Nanobody variants against a peptidyl-prolyl cis-trans isomerase

The target is a peptidyl-prolyl cis-trans isomerase: MEITQTTIEVIKPGDGVNFPSAGDIVTLHYIGTLTDGKVFDSTRDRNSPLTMRIGVGQVIIGLDNAILLMSLGARCRLEIPAHDAYGSRGAGTAIPPNAALIYDVELLGIKQ

The starting binder is a nanobody, numbered sequentially: QVQLVESGGGSVQAGGSLRLSCAASGQTFSIDALGWFRQAPGKEREGVAALNTKYNIIYYADSVKGRFTVSLDNAKNTVYLQMNSLKPEDTALYYCAAGRKGRYFPTNPDKYDYWGQGTQVTVSA

A model of the two together, with the target as the first chain:
């Protein structure tokens, strides 16, 4: 029952050949929720994919590491424990201390 | 080189449990991925569960999530697959696999360099 490591479940497989490297620019869609289902962030709700540099600490560790293991076009559900997320501090009012997070993430593009 | 030896397979009734073990020996420091695959008669080999030890990420196939748990005992260089609530559909030859250092998603058998001989799991109704 306790989430101790980030887990990946594949919703849609990617191409199996094109994987991002640390420092690459990726384009993502994601929905982030708390374990009770409350959405704290969603690129899909605002219809605007996120473009960012992956593998360099610009996002929580669980997401940063998991995306490096996804191939282009993959959509995965991630369960991320607090220590791979915002830890005991949480983040603002949206993410309480010690919160595990659920991500539905789709890797739309990789630019090296 | 890495050698993998599976154990713990057998026959069990539906609803039962089994624990598979995979003891790794040799140059185990070169391994970033440890996984379990299975192959039922007439089907392709499929990933069941895996652990990427570099990024501390666990994968579970949809069909086993919530029922199967993968874990690693570093002191014994042994990976386990705890299989609970077994179903006849889980009947298969189960393989332990290990991949050298890399960043590949662990569901692709082509990314695993070392394979055990397999251990049979049979689940009767």
């Amino acid at each position: 029952m306790e989430i101790t490591q980030t887990t990946i479940e594949v919703i849609k497989p990617g191409d199996g050949v094109n994987f991002p490297s640390a420092g690459d620019i990726v384009t993502l869609h994601y929905i982030g929720t708390l374990t009770d289902g409350k959405v704290f962030d969603s690129t899909r709700d605002r219809n605007s994919p996120l473009t960012m540099r992956i593998g360099v600490g610009q996002v929580i560790i669980g997401l940063d590491n998991a995306i490096l293991l996804m191939s282009l076009g993959a959509r995965c559900r991630l369960e991320i424990p607090a220590h791979d997320a915002y830890g005991s501090r949480g983040a603002g009012t949206a993410i309480p201390p010690n919160a595990a997070l659920i991500y539905d993430v789709e890797l739309l593009g990789i630019k090296q | 080189q890495v050698q993998l030896v599976e154990s713990g397979g057998g026959s069990v009734q539906a609803g039962g449990s089994l624990r598979l073990s995979c003891a790794a020996s040799g140059q185990t420091f070169s391994i970033d991925a440890l996984g379990w695959f299975r192959q039922a008669p007439g089907k392709e080999r499929e990933g069941v569960a895996a652990l990427n030890t570099k990024y501390n990420i666990i994968y579970y196939a949809d069909s086993v999530k919530g029922r199967f748990t993968v874990s690693l005992d570093n002191a014994k260089n042994t990976v386990y697959l705890q299989m609970n609530s077994l179903k006849p559909e889980d009947t298969a030859l189960y393989y332990c696999a290990a991949g050298r250092k890399g960043r590949y998603f662990p569901t692709n058998p082509d990314k695993y360099d070392y394979w055990g001989q397999g251990t049979q799991v049979t689940v009767s109704a």

Every structure and outcome here comes from a computer's prediction of the interface, and none is measured.

Problem. What would you expect from I58L/Y104G?

Solution. Stronger predicted binding, so this variant becomes the parent sequence. In CDR2, Leu58 keeps the backbone hydrogen bonds to target Thr6 and Ile8 and extends its packing from Gln5 to Thr7. In CDR3, Gly104 gives up tyrosine's contact with target Phe19. Either change could be responsible.

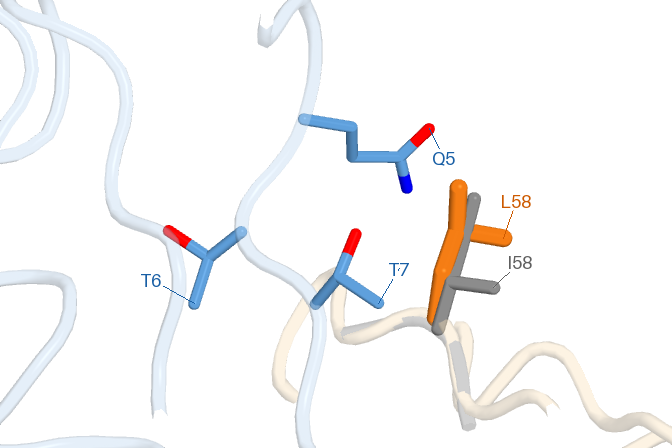
I58L beside target Gln5, Thr6 and Thr7, with the old side chain gray, the new one orange and the target blue. In every panel, a dashed line is a polar contact in that particular model; some don't hold up in repeat predictions, and the text doesn't count them.

Problem. What is the outcome of N52W/N56Q/Y59D, all in CDR2?

Solution. A large predicted reduction in binding. The old residues touch target Leu69, Gln5 and Ile8, respectively. The variant cannot be placed reliably on the target, so there are no new contacts to interpret.

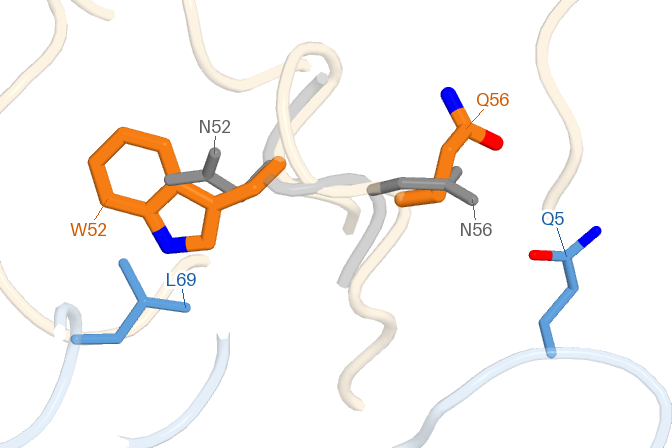
N56Q and N52W with target Gln5 and Leu69.

Problem. What verdict would you give N56L?

Solution. Unfavourable; modelled binding goes down. Binder Asn56 packs against target Gln5 and hydrogen-bonds to it, whereas leucine only grazes Gln5 and Thr6. The site probably needs a polar group.

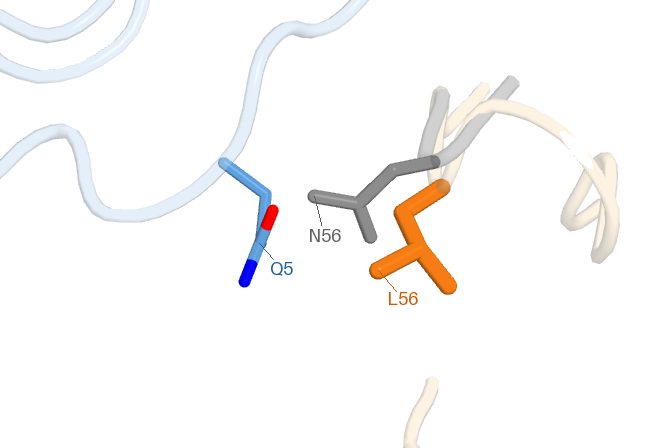
N56L with target Gln5.

Problem. Will Y59L/R100L let the binder engage more strongly?

Solution. Yes, by prediction, and both changes are kept. Leu59 rests on target Ile8 as tyrosine did, while CDR3 position 100 makes no lasting contact either way. Framework Tyr60 gains packing on target Thr7 and a backbone hydrogen bond to Ile8, which may outweigh binder Lys65's lost salt bridge to target Glu9.

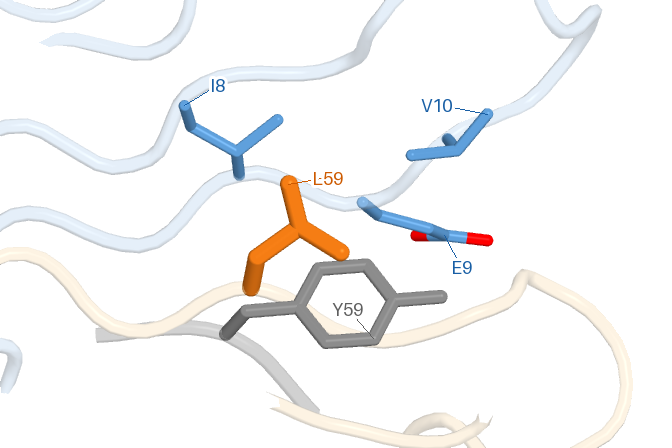
Y59L with target Ile8, Glu9 and Val10.

Problem. Would N108E, in CDR3, be a step backward?

Solution. No, a predicted step forward, and it joins the parent sequence. Asn108 hydrogen-bonds to the backbone of target Gly16; Glu108 instead lies against target Phe19, perhaps thanks to its extra length. Binder Arg103 also gains packing on target Phe19 and Leu69 and a hydrogen bond to the Leu68 backbone.

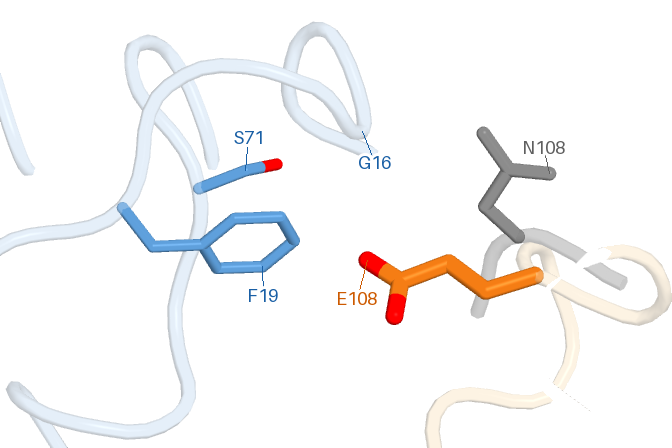
N108E with target Gly16, Phe19 and Ser71.

Problem. What would you expect from A33V/L51F/T53I?

Solution. Expect stronger binding; all three are carried forward. In CDR2, Phe51 packs against target Gln5, which leucine hardly reached, and binder Arg103 adds a hydrogen bond to target Pro20's backbone. Positions 33 in CDR1 and 53 in CDR2 have no steady contact before or after, but may shape the loops, so the credit cannot be assigned.

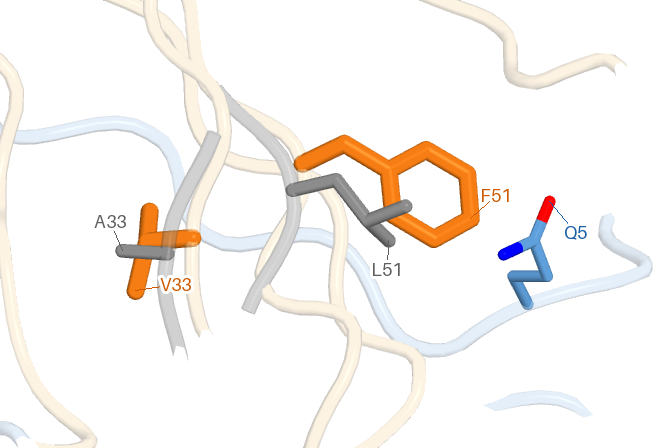
L51F and A33V with target Gln5.

Problem. How does binding respond to T107G/E108D, in CDR3?

Solution. It is predicted to fall sharply. Gly107 loses threonine's packing on target Pro13, and the shorter Asp108 only brushes target Phe19 and Gly16. Binder Lys111 also lets go of those two, suggesting that this stretch of loop loosens.

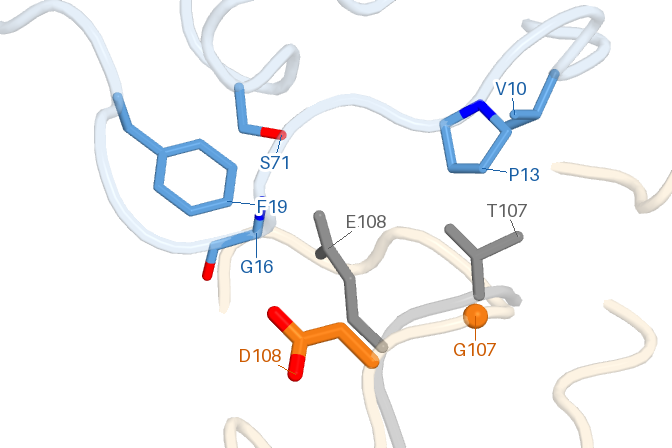
E108D and T107G with target Pro13, Gly16 and Phe19.

Problem. What is your verdict on the reversion L59Y?

Solution. Very unfavourable in the prediction. Tyrosine touches target Glu9 and Val10 as well as Ile8, but binder Tyr60 loses its backbone hydrogen bonds to target Ile8 and Val10. The ring's bulk apparently costs more in strand pairing than it earns in packing.

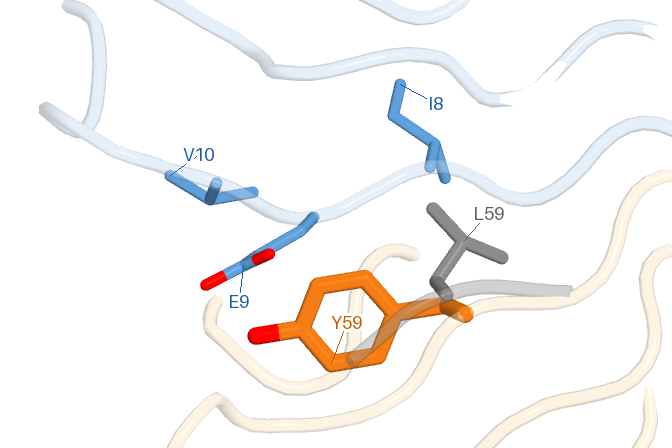
L59Y with target Ile8, Glu9 and Val10.

Problem. Will F51W/N52S strengthen the binder's hold?

Solution. No, the computed hold is much weaker. Trp51 loses most of phenylalanine's contact with target Gln5, while Ser52, like asparagine, scarcely meets target Leu69. Binder Arg103 loses its bonds to target Pro20 and Leu68, so the disturbance seems to spread to CDR3.

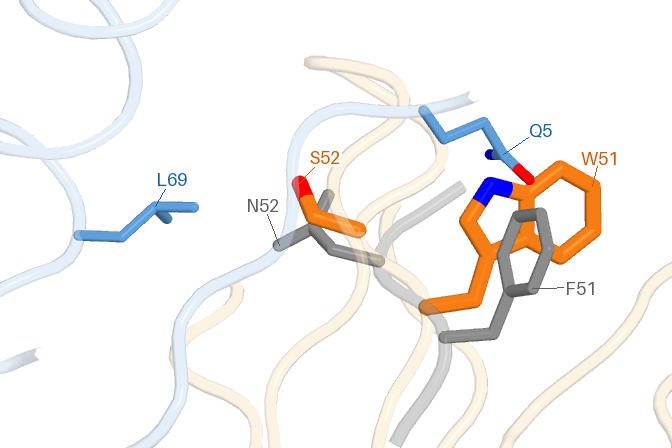
F51W and N52S with target Gln5 and Leu69.

Problem. Would T107R set the binder back?

Solution. Yes, predicted binding worsens greatly. Arginine settles on target Val10 instead of Pro13, binder Arg103 releases target Leu68 and Leu69, and binder Phe105 leaves target Ile8. A long, charged side chain probably fits poorly in threonine's place.

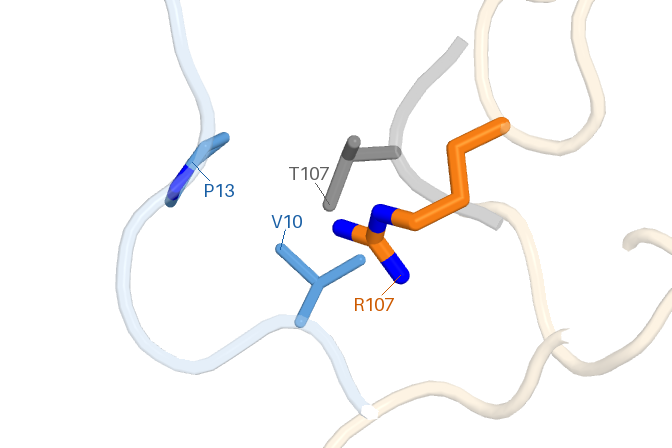
T107R with target Val10 and Pro13.

Problem. What would you expect from Y55F/N56R/L58V, in CDR2?

Solution. Expect far weaker binding. Phe55 adds target Leu68 to its contacts with Asn65 and Leu69, but Arg56 loses the hydrogen bond to target Gln5, and the shorter Val58 misses target Thr7. The binder shifts and its Tyr60 backbone pairing breaks; no single change can be blamed.

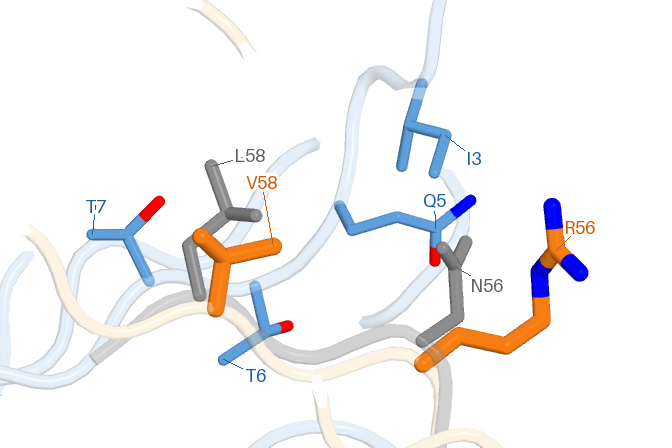
L58V and N56R with target Gln5, Thr6 and Thr7.

Problem. What is the outcome of G102V, in CDR3?

Solution. A large reduction in modelled binding. Glycine only skims target Leu69 and valine makes no steady contact, so direct contacts explain little. Binder Tyr60 and Arg103 both lose hydrogen bonds, hinting that the loop needs glycine's small size or backbone freedom.

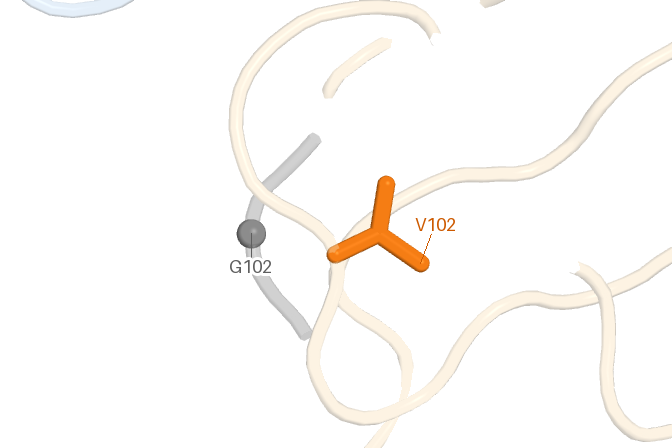
G102V, with the old binder overlaid on the new pose and no target residue near enough to draw.

Problem. How would you judge N52D/L59F/T107N?

Solution. Strongly unfavourable, by prediction. Position 52 stays at the fringe of target Leu69, Phe59 loosens the packing on target Ile8, and Asn107 trades target Pro13 for a faint touch on Val10. Binder Tyr60 loses its bond to target Val10, echoing the earlier aromatic at 59, though the changes cannot be separated.

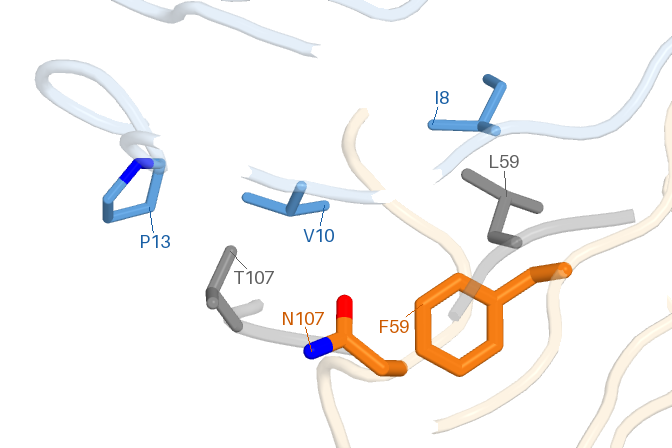
L59F and T107N with target Ile8, Val10 and Pro13.

Problem. Will F51H/N52D make the binder engage more strongly?

Solution. No, less strongly in the model. Asp52 makes firmer contact with target Leu69, but the smaller, more polar His51 hardly reaches target Gln5. Binder Phe105 also comes away from target Ile8, Val10 and Cys76, a plausible hydrophobic cost.

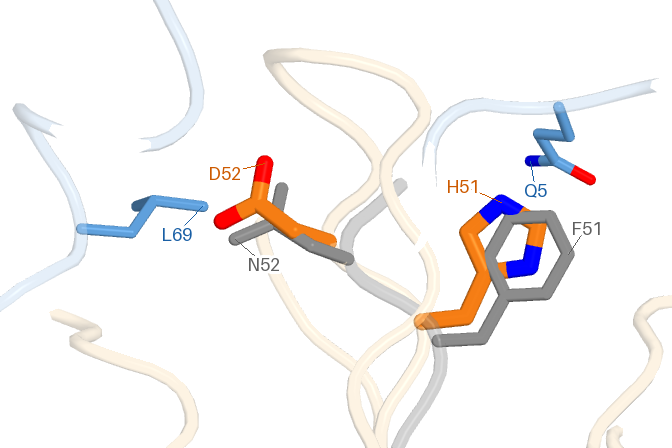
F51H and N52D with target Gln5 and Leu69.

Problem. Would N52D/R103K/T107I be a step backward?

Solution. Yes, a large one, as computed. Asp52 closes on target Leu69, but Ile107 leaves target Pro13, and Lys103 exchanges all of arginine's contacts for a hydrogen bond to target Ser21. Lysine's amine probably cannot bridge backbone carbonyls as the broad guanidinium group does.

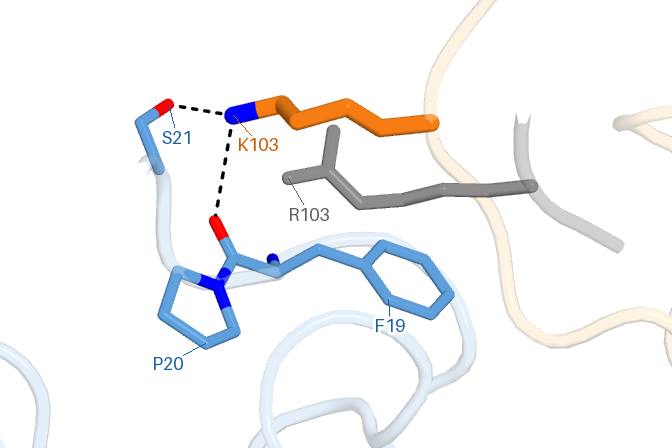
R103K with target Phe19, Pro20 and Ser21, the old binder overlaid on the new pose.

Problem. What would you expect from N56D?

Solution. Expect roughly unchanged binding, so the parent sequence stays. Aspartate loses asparagine's packing on target Gln5 but keeps the hydrogen bond. Set beside N56L, this suggests that the bond is what matters.

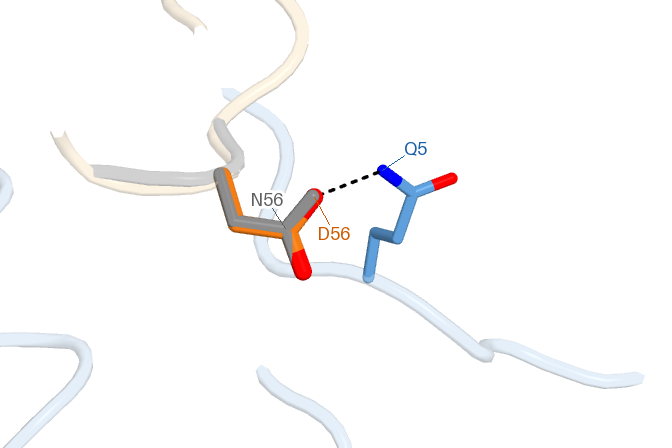
N56D with target Gln5.

Problem. What is the outcome of N56S/E108D?

Solution. A reduction in predicted binding. Ser56 still hydrogen-bonds to target Gln5, without packing against it, while Asp108 again slackens the contact with target Phe19. The shorter acid is a plausible cause, but is never tried alone.

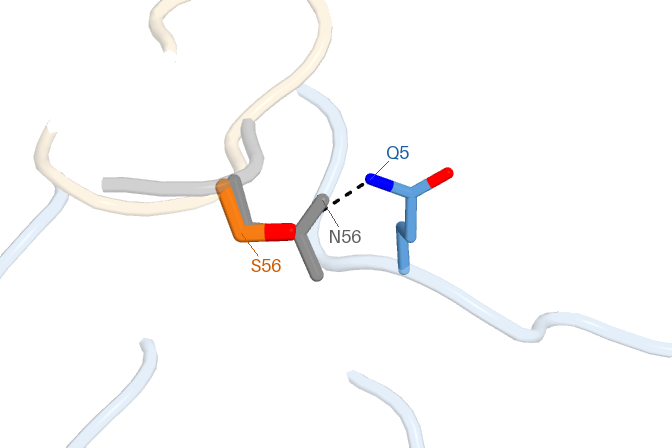
N56S with target Gln5.

The best design is the parent sequence carrying A33V/L51F/T53I/I58L/Y59L/R100L/Y104G/N108E, with a confidently modelled interface and far better predicted binding than the start: QVQLVESGGGSVQAGGSLRLSCAASGQTFSIDVLGWFRQAPGKEREGVAAFNIKYNILLYADSVKGRFTVSLDNAKNTVYLQMNSLKPEDTALYYCAAGLKGRGFPTEPDKYDYWGQGTQVTVSA

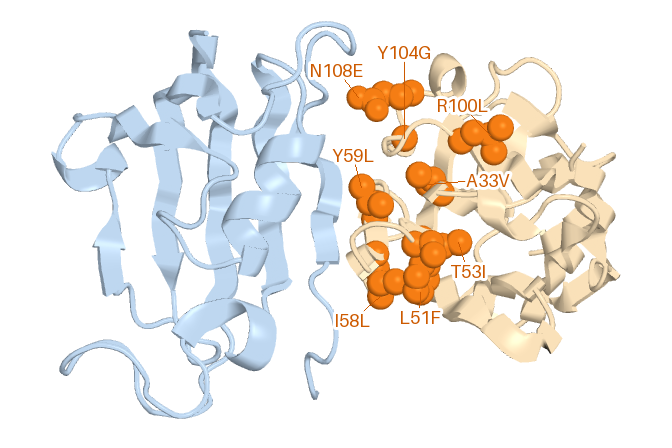
The final complex, with the target pale blue, the binder pale orange and the changed side chains as orange spheres.

The predictions favour a binder that pairs its backbone, at Leu58 and Tyr60, with target Thr6, Ile8 and Val10. Around that pairing they favour leucine at binder position 59, with phenylalanine at 51 and a short hydrogen-bonding side chain at 56 both facing target Gln5. Binder Tyr55, Ile57 and Phe105 cover the largely hydrophobic surface around target Ile8 and Leu69, although none is varied alone.

In CDR3 they favour glycine at 102, arginine at 103 to reach the backbone of target Pro20 and Leu68, threonine at 107 against target Pro13, and glutamate at 108, which joins binder Lys111 on target Phe19. They argue against an aromatic ring at 59, leucine at 56, valine at 102 and arginine at 107, and more generally against extra side-chain contact bought at the price of backbone hydrogen bonds.